# Side-chain swaps in a minibinder against glycerate kinase I

Glycerate kinase I is an enzyme that phosphorylates glycerate. The target chain used here may represent only one domain of the protein.

Target sequence: MKIVIAPDSYKESLSAQEVATQIEAGFREVFPDASYVKLPVADGGEGTVEAMVAATRGKIVKVNVTGPLGDDTEAFFGLSGDEKTAFIEMAAASGLERVPPHLRNPLLTTSYGTGELIRSALDHGVRHCIIGIGGSATNDGGAGMVQALGAQLLDDAQQPIGFGGAELARLAHIDTCSLDPRIRQCRFEVACDVTNPLTGKQGASAVFGPQKGASEAMVEQLDQALRHYAEVIRHDLDIDVEPVPGAGAAGGMGAALLAFCGAELRRGIEIVTEALGLDELVRDASLVITGEGRIDSQTIHGKVPIGVASVAKRYHKPVIGIAGSLTADVGVVHDHGLDAVFSVLYNICSLEEALDNAADNVRMTARNIAATIKLAQAIS

The binding site brings together two stretches of the target. One runs from Leu69 into a strand that includes the acidic Asp71 and Asp72. The other runs from Glu97 to Arg104 through helical and loop segments, exposing Val99, Pro100, Pro101, His102 and Leu103. The binder is a 65-residue miniprotein that meets this surface mainly with side chains from its strands.

Starting binder sequence: SRRAEDLLREYPDYEYREREGNWRVYRTRVSDDLYLYFYRARRGGIYAVLVREGDDDPEIYWARR

The predicted pose of the binder on its target:
Amino acid sequence: MKIVIAPDSYKESLSAQEVATQIEAGFREVFPDASYVKLPVADGGEGTVEAMVAATRGKIVKVNVTGPLGDDTEAFFGLSGDEKTAFIEMAAASGLERVPPHLRNPLLTTSYGTGELIRSALDHGVRHCIIGIGGSATNDGGAGMVQALGAQLLDDAQQPIGFGGAELARLAHIDTCSLDPRIRQCRFEVACDVTNPLTGKQGASAVFGPQKGASEAMVEQLDQALRHYAEVIRHDLDIDVEPVPGAGAAGGMGAALLAFCGAELRRGIEIVTEALGLDELVRDASLVITGEGRIDSQTIHGKVPIGVASVAKRYHKPVIGIAGSLTADVGVVHDHGLDAVFSVLYNICSLEEALDNAADNVRMTARNIAATIKLAQAIS
Amino acid sequence: SRRAEDLLREYPDYEYREREGNWRVYRTRVSDDLYLYFYRARRGGIYAVLVREGDDDPEIYWARR
Repeated sequence: MKIVIAPDSYKESLSAQEVATQIEAGFREVFPDASYVKLPVADGGEGTVEAMVAATRGKIVKVNVTGPLGDDTEAFFGLSGDEKTAFIEMAAASGLERVPPHLRNPLLTTSYGTGELIRSALDHGVRHCIIGIGGSATNDGGAGMVQALGAQLLDDAQQPIGFGGAELARLAHIDTCSLDPRIRQCRFEVACDVTNPLTGKQGASAVFGPQKGASEAMVEQLDQALRHYAEVIRHDLDIDVEPVPGAGAAGGMGAALLAFCGAELRRGIEIVTEALGLDELVRDASLVITGEGRIDSQTIHGKVPIGVASVAKRYHKPVIGIAGSLTADVGVVHDHGLDAVFSVLYNICSLEEALDNAADNVRMTARNIAATIKLAQAIS
Repeated sequence: SRRAEDLLREYPDYEYREREGNWRVYRTRVSDDLYLYFYRARRGGIYAVLVREGDDDPEIYWARR
């Protein structure tokens, strides 16, 4: 009997590794001789670098980069154990949380540090970059990033434009002769769970600019700057990124990664489960267990439990979900591959108590599920 | 121009206000509605921001590192 345990974290309570450990501990009380495979999972957002590093027995690489305000700062990326893959979160270098609230201004903030992370990853010899772009501080179309990678973004006087989304209005010419040649030898995948185009009412500036500090006037300015940027990309690179679904993600990072790096924009959970080799692990599994802090009707939209279930059902494997909480509308997940779902709440309690007791509650729930499975074997 | 660390020494009466994400936020009053905010990062970075906080929306005069 082989049991694959592939949960997300319980946010604010347990890491994905801790959840998996408690599920195993509970199941081992009933099935001590079963084979257990723990595979902590993330969806391409927060925690993905740590999860991927743990699963591939890699390491965190610290890098001094240019922060969103142009100052020197320390960031990091994950390097796989075989050193062939880098796991990059843009927010580690260019994230909104790195900017003091009073200073949040997407006219000025730069993605340059994200480009420095990529360059450092290439220096380590990687041939594959998985990039999460959530939580960005920027609306510069990824201009800073590609400048750090060697692209020349030039004004009418053939001088480099400065940092920030406002500088895109001055862009006259793009020269990629100095772009790092290793980019063409590296596969770029972007965890992108939005479909926003680069510009317009549903574009980067209009939809995401306000949360980064943009006023209404700044949103219009940034949208016009991104439209101009896309026009120069069409003229000089012969690529039309403006309407591409996801091009507007992270202030236009999607557009830059498409145009300059040949990136593939994919759902985060698909990238993560493929990189972790989940297919190979579940092919001979008897049972797959997944979960996260909450499972509800929205879980069908690219969350870890549905992504894990999708892979397991490709091989006709049973899937159990264990959640911190469930909602009344959770039943829809049964149509999407979660055969049974369980809550870990045993008492009416405060949120603080639920978070504090999570480890014991996960283990207890896992033990009772295992006991139920053993009982079912006896009554067949 | 004067760095944020120098301003900390010039305004020793600054008070802790809150934690916002990775920032410890301190503030001191410079004059009637004029405040100097200090944003200190967990990893050593600091910003000083001069802000007018009257009846209207806050107005930032300058920010320094």

Every structure described here, like every gain, loss or lack of change in binding, comes from computation rather than measurement. Each design makes one swap in the reference, meaning the best design so far, and is compared with it. The starting sequence is the first reference.

## Val51→Lys

With Val51→Lys, predicted affinity falls sharply. In the reference, Val51 lies on the binder's fourth strand and rests against the target's His102. The lysine design yields no reliable model of the complex, so its contacts cannot be described. A long, charged side chain is plausibly a poor substitute for a compact nonpolar one beside the histidine ring, since burying a charge means stripping away its water. Val51 is retained.

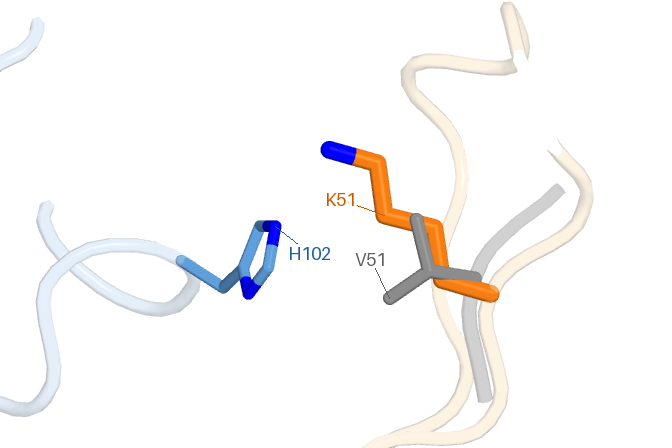
Val51→Lys near target His102, with the variant laid onto the earlier design's pose and the old side chain in gray, the new one in orange and target residues in blue. Each close-up shows one of several predicted models, with close polar atoms joined by dashes; the discussion ignores those that don't recur across predictions.

## Gly45→Leu

The Gly45→Leu swap is predicted to boost binding greatly. Gly45, also on the fourth strand, has no lasting contact with the target, whereas leucine lies against the target's Gly70 and Asp71.

The binder also settles into a different pose. Its Asn22 gains hydrogen bonds to the target's Asp71 and to the backbone of Asp72, and its Glu20 moves from Pro101 to Pro100. Binder Trp23 gives up a hydrogen bond to the Glu97 backbone and its contact with Arg98. Leucine probably fills space that glycine leaves empty, although the benefit may come as much from the new pose as from the added surface. This design becomes the reference.

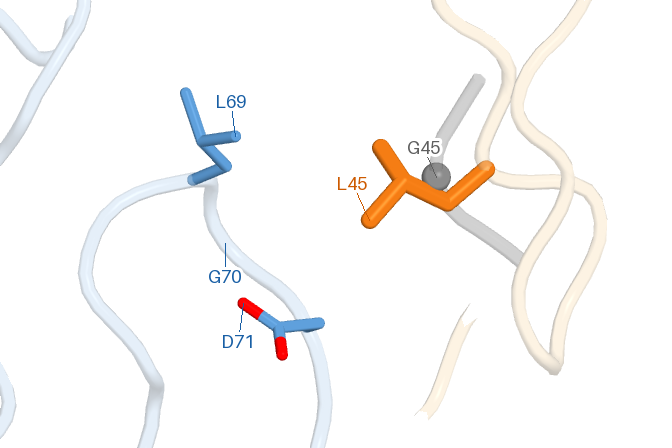
Gly45→Leu beside target Leu69, Gly70 and Asp71, with the old binder laid onto the new pose.

## Glu20→Phe

Predicted affinity rises when Glu20→Phe is added. On the binder's first strand, glutamate touches only the target's Pro100, while phenylalanine spreads across Val99, Pro100 and Pro101. Binder Val49 also gains contact with the target's His102. Proline rings are good partners for an aromatic face and offer a carboxylate no charge to pair with, which probably accounts for the improvement. The design carrying both Leu45 and Phe20 is the new reference.

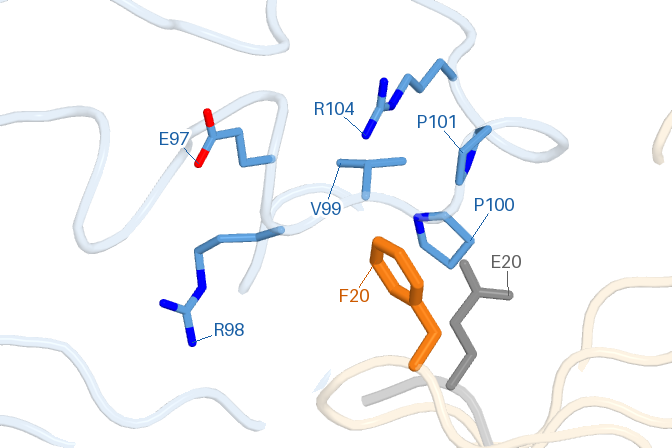
Glu20→Phe beside the target segment that includes Val99, Pro100 and Pro101.

## Arg43→Trp

Arg43→Trp is predicted to diminish binding. In the reference, this binder loop residue forms a salt bridge with the target's Asp72. Tryptophan still hydrogen-bonds to Asp72 and lies against it, but carries no charge. Elsewhere, binder Trp62 gains contacts with the target's Leu103, Asn105 and Leu108, while binder Ile60 loses His102. The added contacts apparently do not repay these losses, suggesting that the exposed aspartate is better served by an opposite charge than by bulk. The reference keeps Arg43.

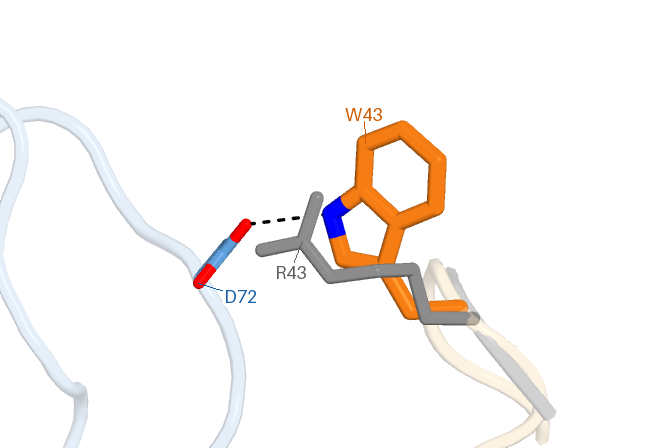
Arg43→Trp next to target Asp72.

## Asn22→Arg

For Asn22→Arg, predicted affinity falls. From its loop in the binder, Asn22 hydrogen-bonds to the target's Asp71 and Thr73 and to the backbone of Asp72. Arginine only grazes Asp72, Thr73 and Glu74. A positive charge might seem suited to this acidic strand, but the short amide, able both to donate and to accept hydrogen bonds, appears to fit a geometry that the longer side chain cannot. Asn22 stays.

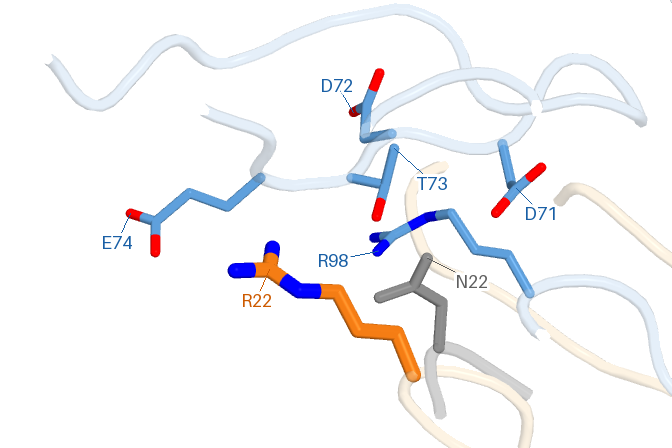
Arg in place of Asn22, near target Asp71, Asp72, Thr73 and Glu74.

## Phe20→Asn

The design with Phe20→Asn shows a steep fall in predicted affinity. Where phenylalanine covers the target's Val99, Pro100 and Pro101, asparagine reaches only Pro101. The amide that serves well at binder position 22 seems too short and too polar for this patch, whose side chains offer it no hydrogen bonds. The reference is unchanged.

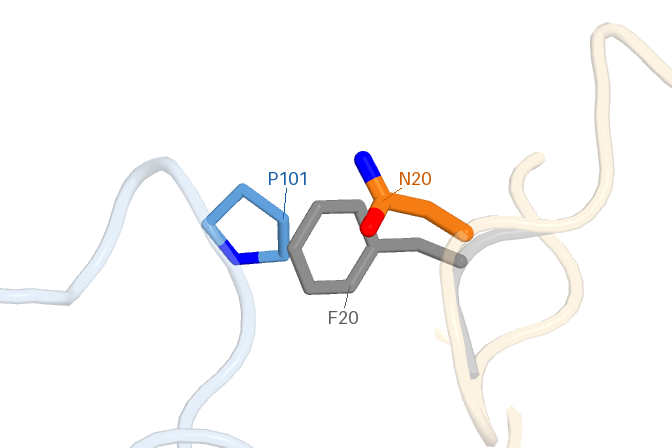
Phe20→Asn near target Pro101, with the old binder laid onto the new pose.

## Phe20→Met

Swapping Phe20→Met is predicted to diminish binding, though less severely than asparagine. Methionine keeps contact with the target's Pro100 and Pro101 but misses Val99, and binder Trp23 picks up a contact with Leu103. A long nonpolar chain can apparently do part of the job, but it is more flexible than the ring and lacks its broad face. Phe20 remains in place.

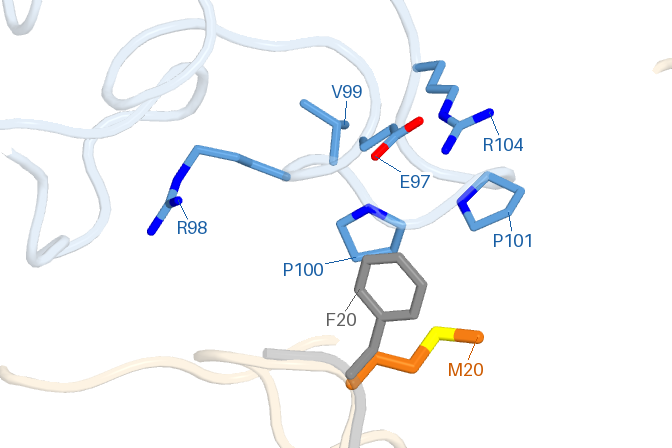
Phe20→Met alongside target Val99, Pro100 and Pro101.

## Trp23→Asn

A large fall in predicted affinity follows Trp23→Asn. In the reference, Trp23 extends from the binder's second strand to touch the target's Leu69, Asp71 and Pro100, linking both stretches of the site. No dependable bound arrangement emerges for the asparagine design. The likely reason is that a small polar group cannot replace the indole surface spanning this junction. The swap is not carried forward.

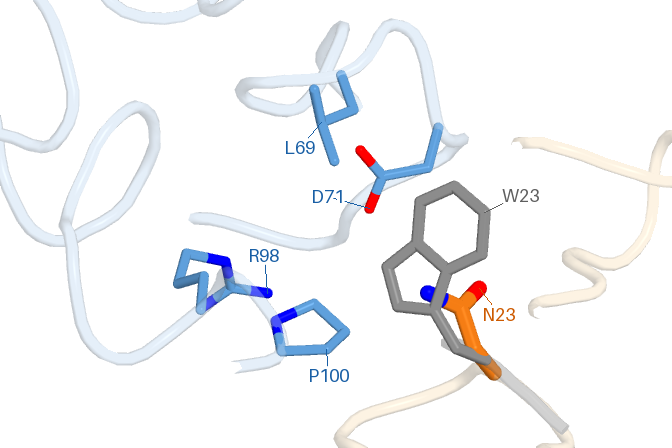
Trp23→Asn near target Leu69, Asp71, Arg98 and Pro100, with the variant laid onto the earlier design's pose.

## Phe20→Ile

Predicted affinity falls with Phe20→Ile. Isoleucine touches the target's Pro100 but neither Val99 nor Pro101, and a new contact between binder Tyr47 and target Leu108 does not make up the difference. Since isoleucine is strongly hydrophobic, the result suggests that this position needs reach and a suitable shape as well as nonpolar character. The reference keeps its phenylalanine.

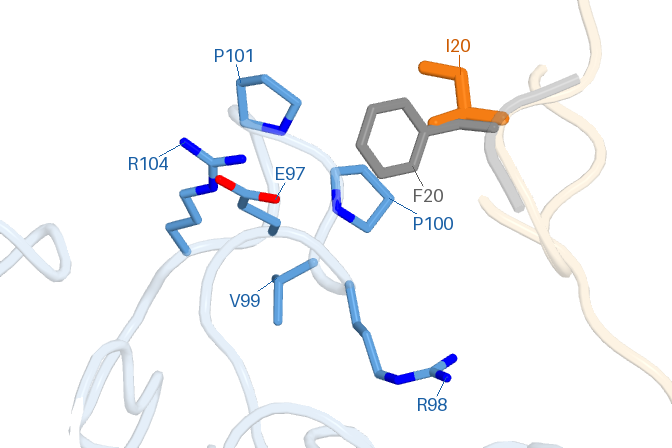
Phe20→Ile facing the target segment around Val99, Pro100 and Pro101.

## Tyr39→Phe

The Tyr39→Phe swap, which removes only a hydroxyl group, is predicted to diminish binding. On the binder's third strand, either ring lies against the target's Pro100, His102 and Leu103, but only tyrosine hydrogen-bonds to His102. Binder Val49 and Ile60 also lose contact with His102, and binder Asn22 loses its bond to the Asp72 backbone. The hydroxyl may therefore help hold the surrounding interface in register. Tyr39 is kept.

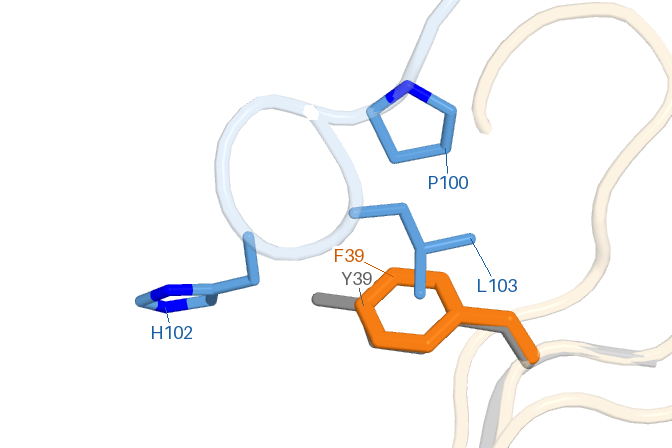
Tyr39→Phe against target Pro100, His102 and Leu103.

## Phe20→Gly

With Phe20→Gly, predicted affinity falls a long way. Glycine has no side chain to cover the target's Val99, Pro100 and Pro101, and the complex can no longer be modelled with confidence. The missing cover is a likely cause, and glycine's flexibility may also unsettle the binder's strand. The reference stands.

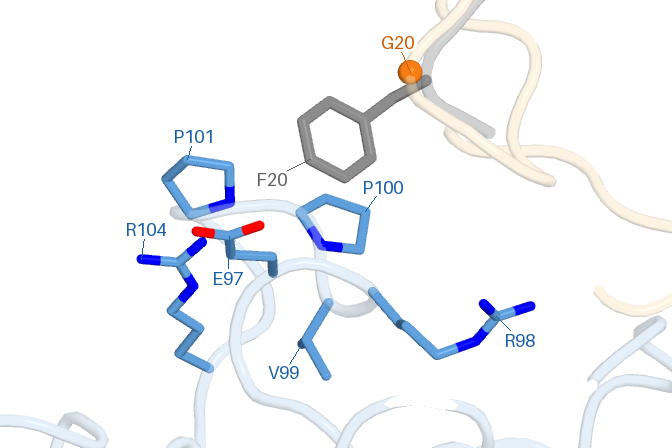
Phe20→Gly beside target Val99, Pro100 and Pro101.

## Tyr37→Gln

Tyr37→Gln is predicted to diminish binding. Tyr37, on the binder's third strand, sits against the target's His102, which glutamine scarcely reaches. Neighboring binder residue Tyr39 also loses its close packing with that histidine. The two tyrosines seem to work together around the imidazole ring, a role that a flexible amide fills poorly. Tyr37 is retained.

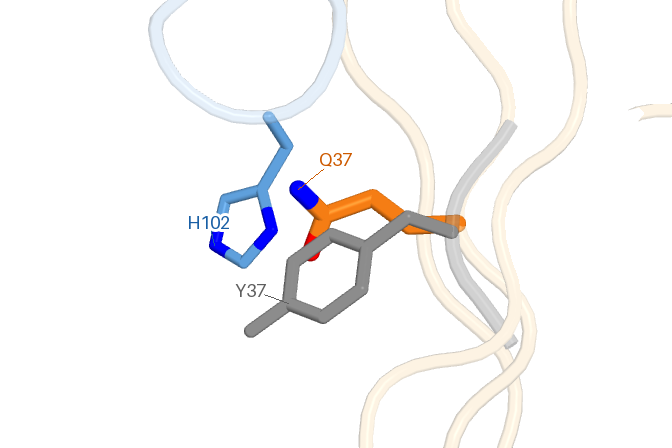
Tyr37→Gln next to target His102.

## Phe20→Val

Predicted affinity falls markedly for Phe20→Val. Valine keeps the contact with the target's Pro100 and loses Val99 and Pro101. Isoleucine has the same partner yet fares less badly, so the contacts alone do not explain the size of the loss, though valine's smaller surface may contribute. The reference is again unchanged.

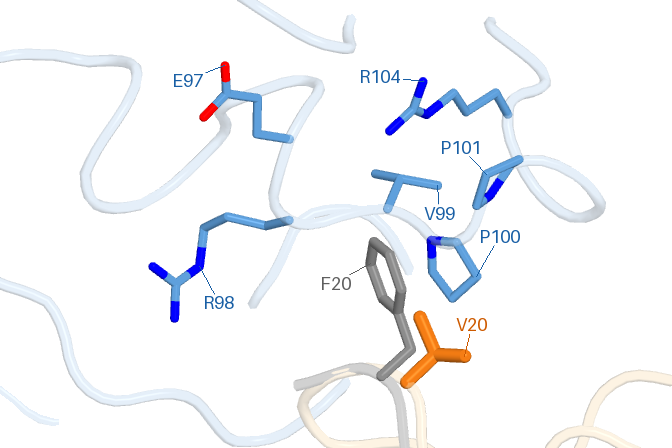
Phe20→Val opposite target Val99, Pro100 and Pro101.

## The resulting design and what the target favors

The best design overall carries Gly45→Leu and Glu20→Phe. Its predicted affinity is far above that of the starting binder, and its interface is modelled with confidence.

Final binder sequence: SRRAEDLLREYPDYEYRERFGNWRVYRTRVSDDLYLYFYRARRGLIYAVLVREGDDDPEIYWARR

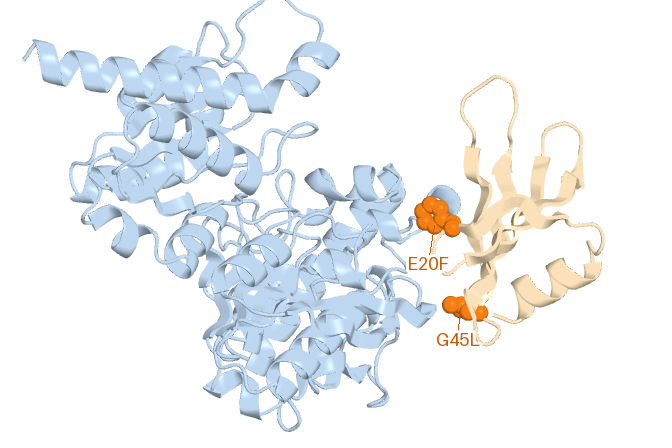
The whole final complex, with the target in pale blue, the binder in pale orange and the side chains that differ from the start as orange spheres.

Over the target's Val99, Pro100 and Pro101, the predictions favor a broad aromatic side chain at binder position 20. Phenylalanine outperforms every alternative tried, and the smallest of them, glycine, valine and asparagine, cost the most. Binder Trp23 bridges from Pro100 to Leu69 and Asp71, and appears to need its large ring.

Around the target's His102, they favor aromatic and compact nonpolar residues: binder Tyr37, Tyr39 with its hydrogen-bonding hydroxyl, and Val51. Binder Val49 and Ile60 also touch this histidine, and Tyr47 engages Leu69 and Leu103, but these positions are untested.

Along the target's acidic strand, they favor leucine at binder position 45 against Asp71, a short amide at 22 for hydrogen bonds, and a positive charge at 43 to pair with Asp72. The changes to avoid are shrinking the aromatic residues, placing lysine at 51, lengthening Asn22 to arginine, and trading the salt bridge or the Tyr39 hydrogen bond for a more hydrophobic side chain.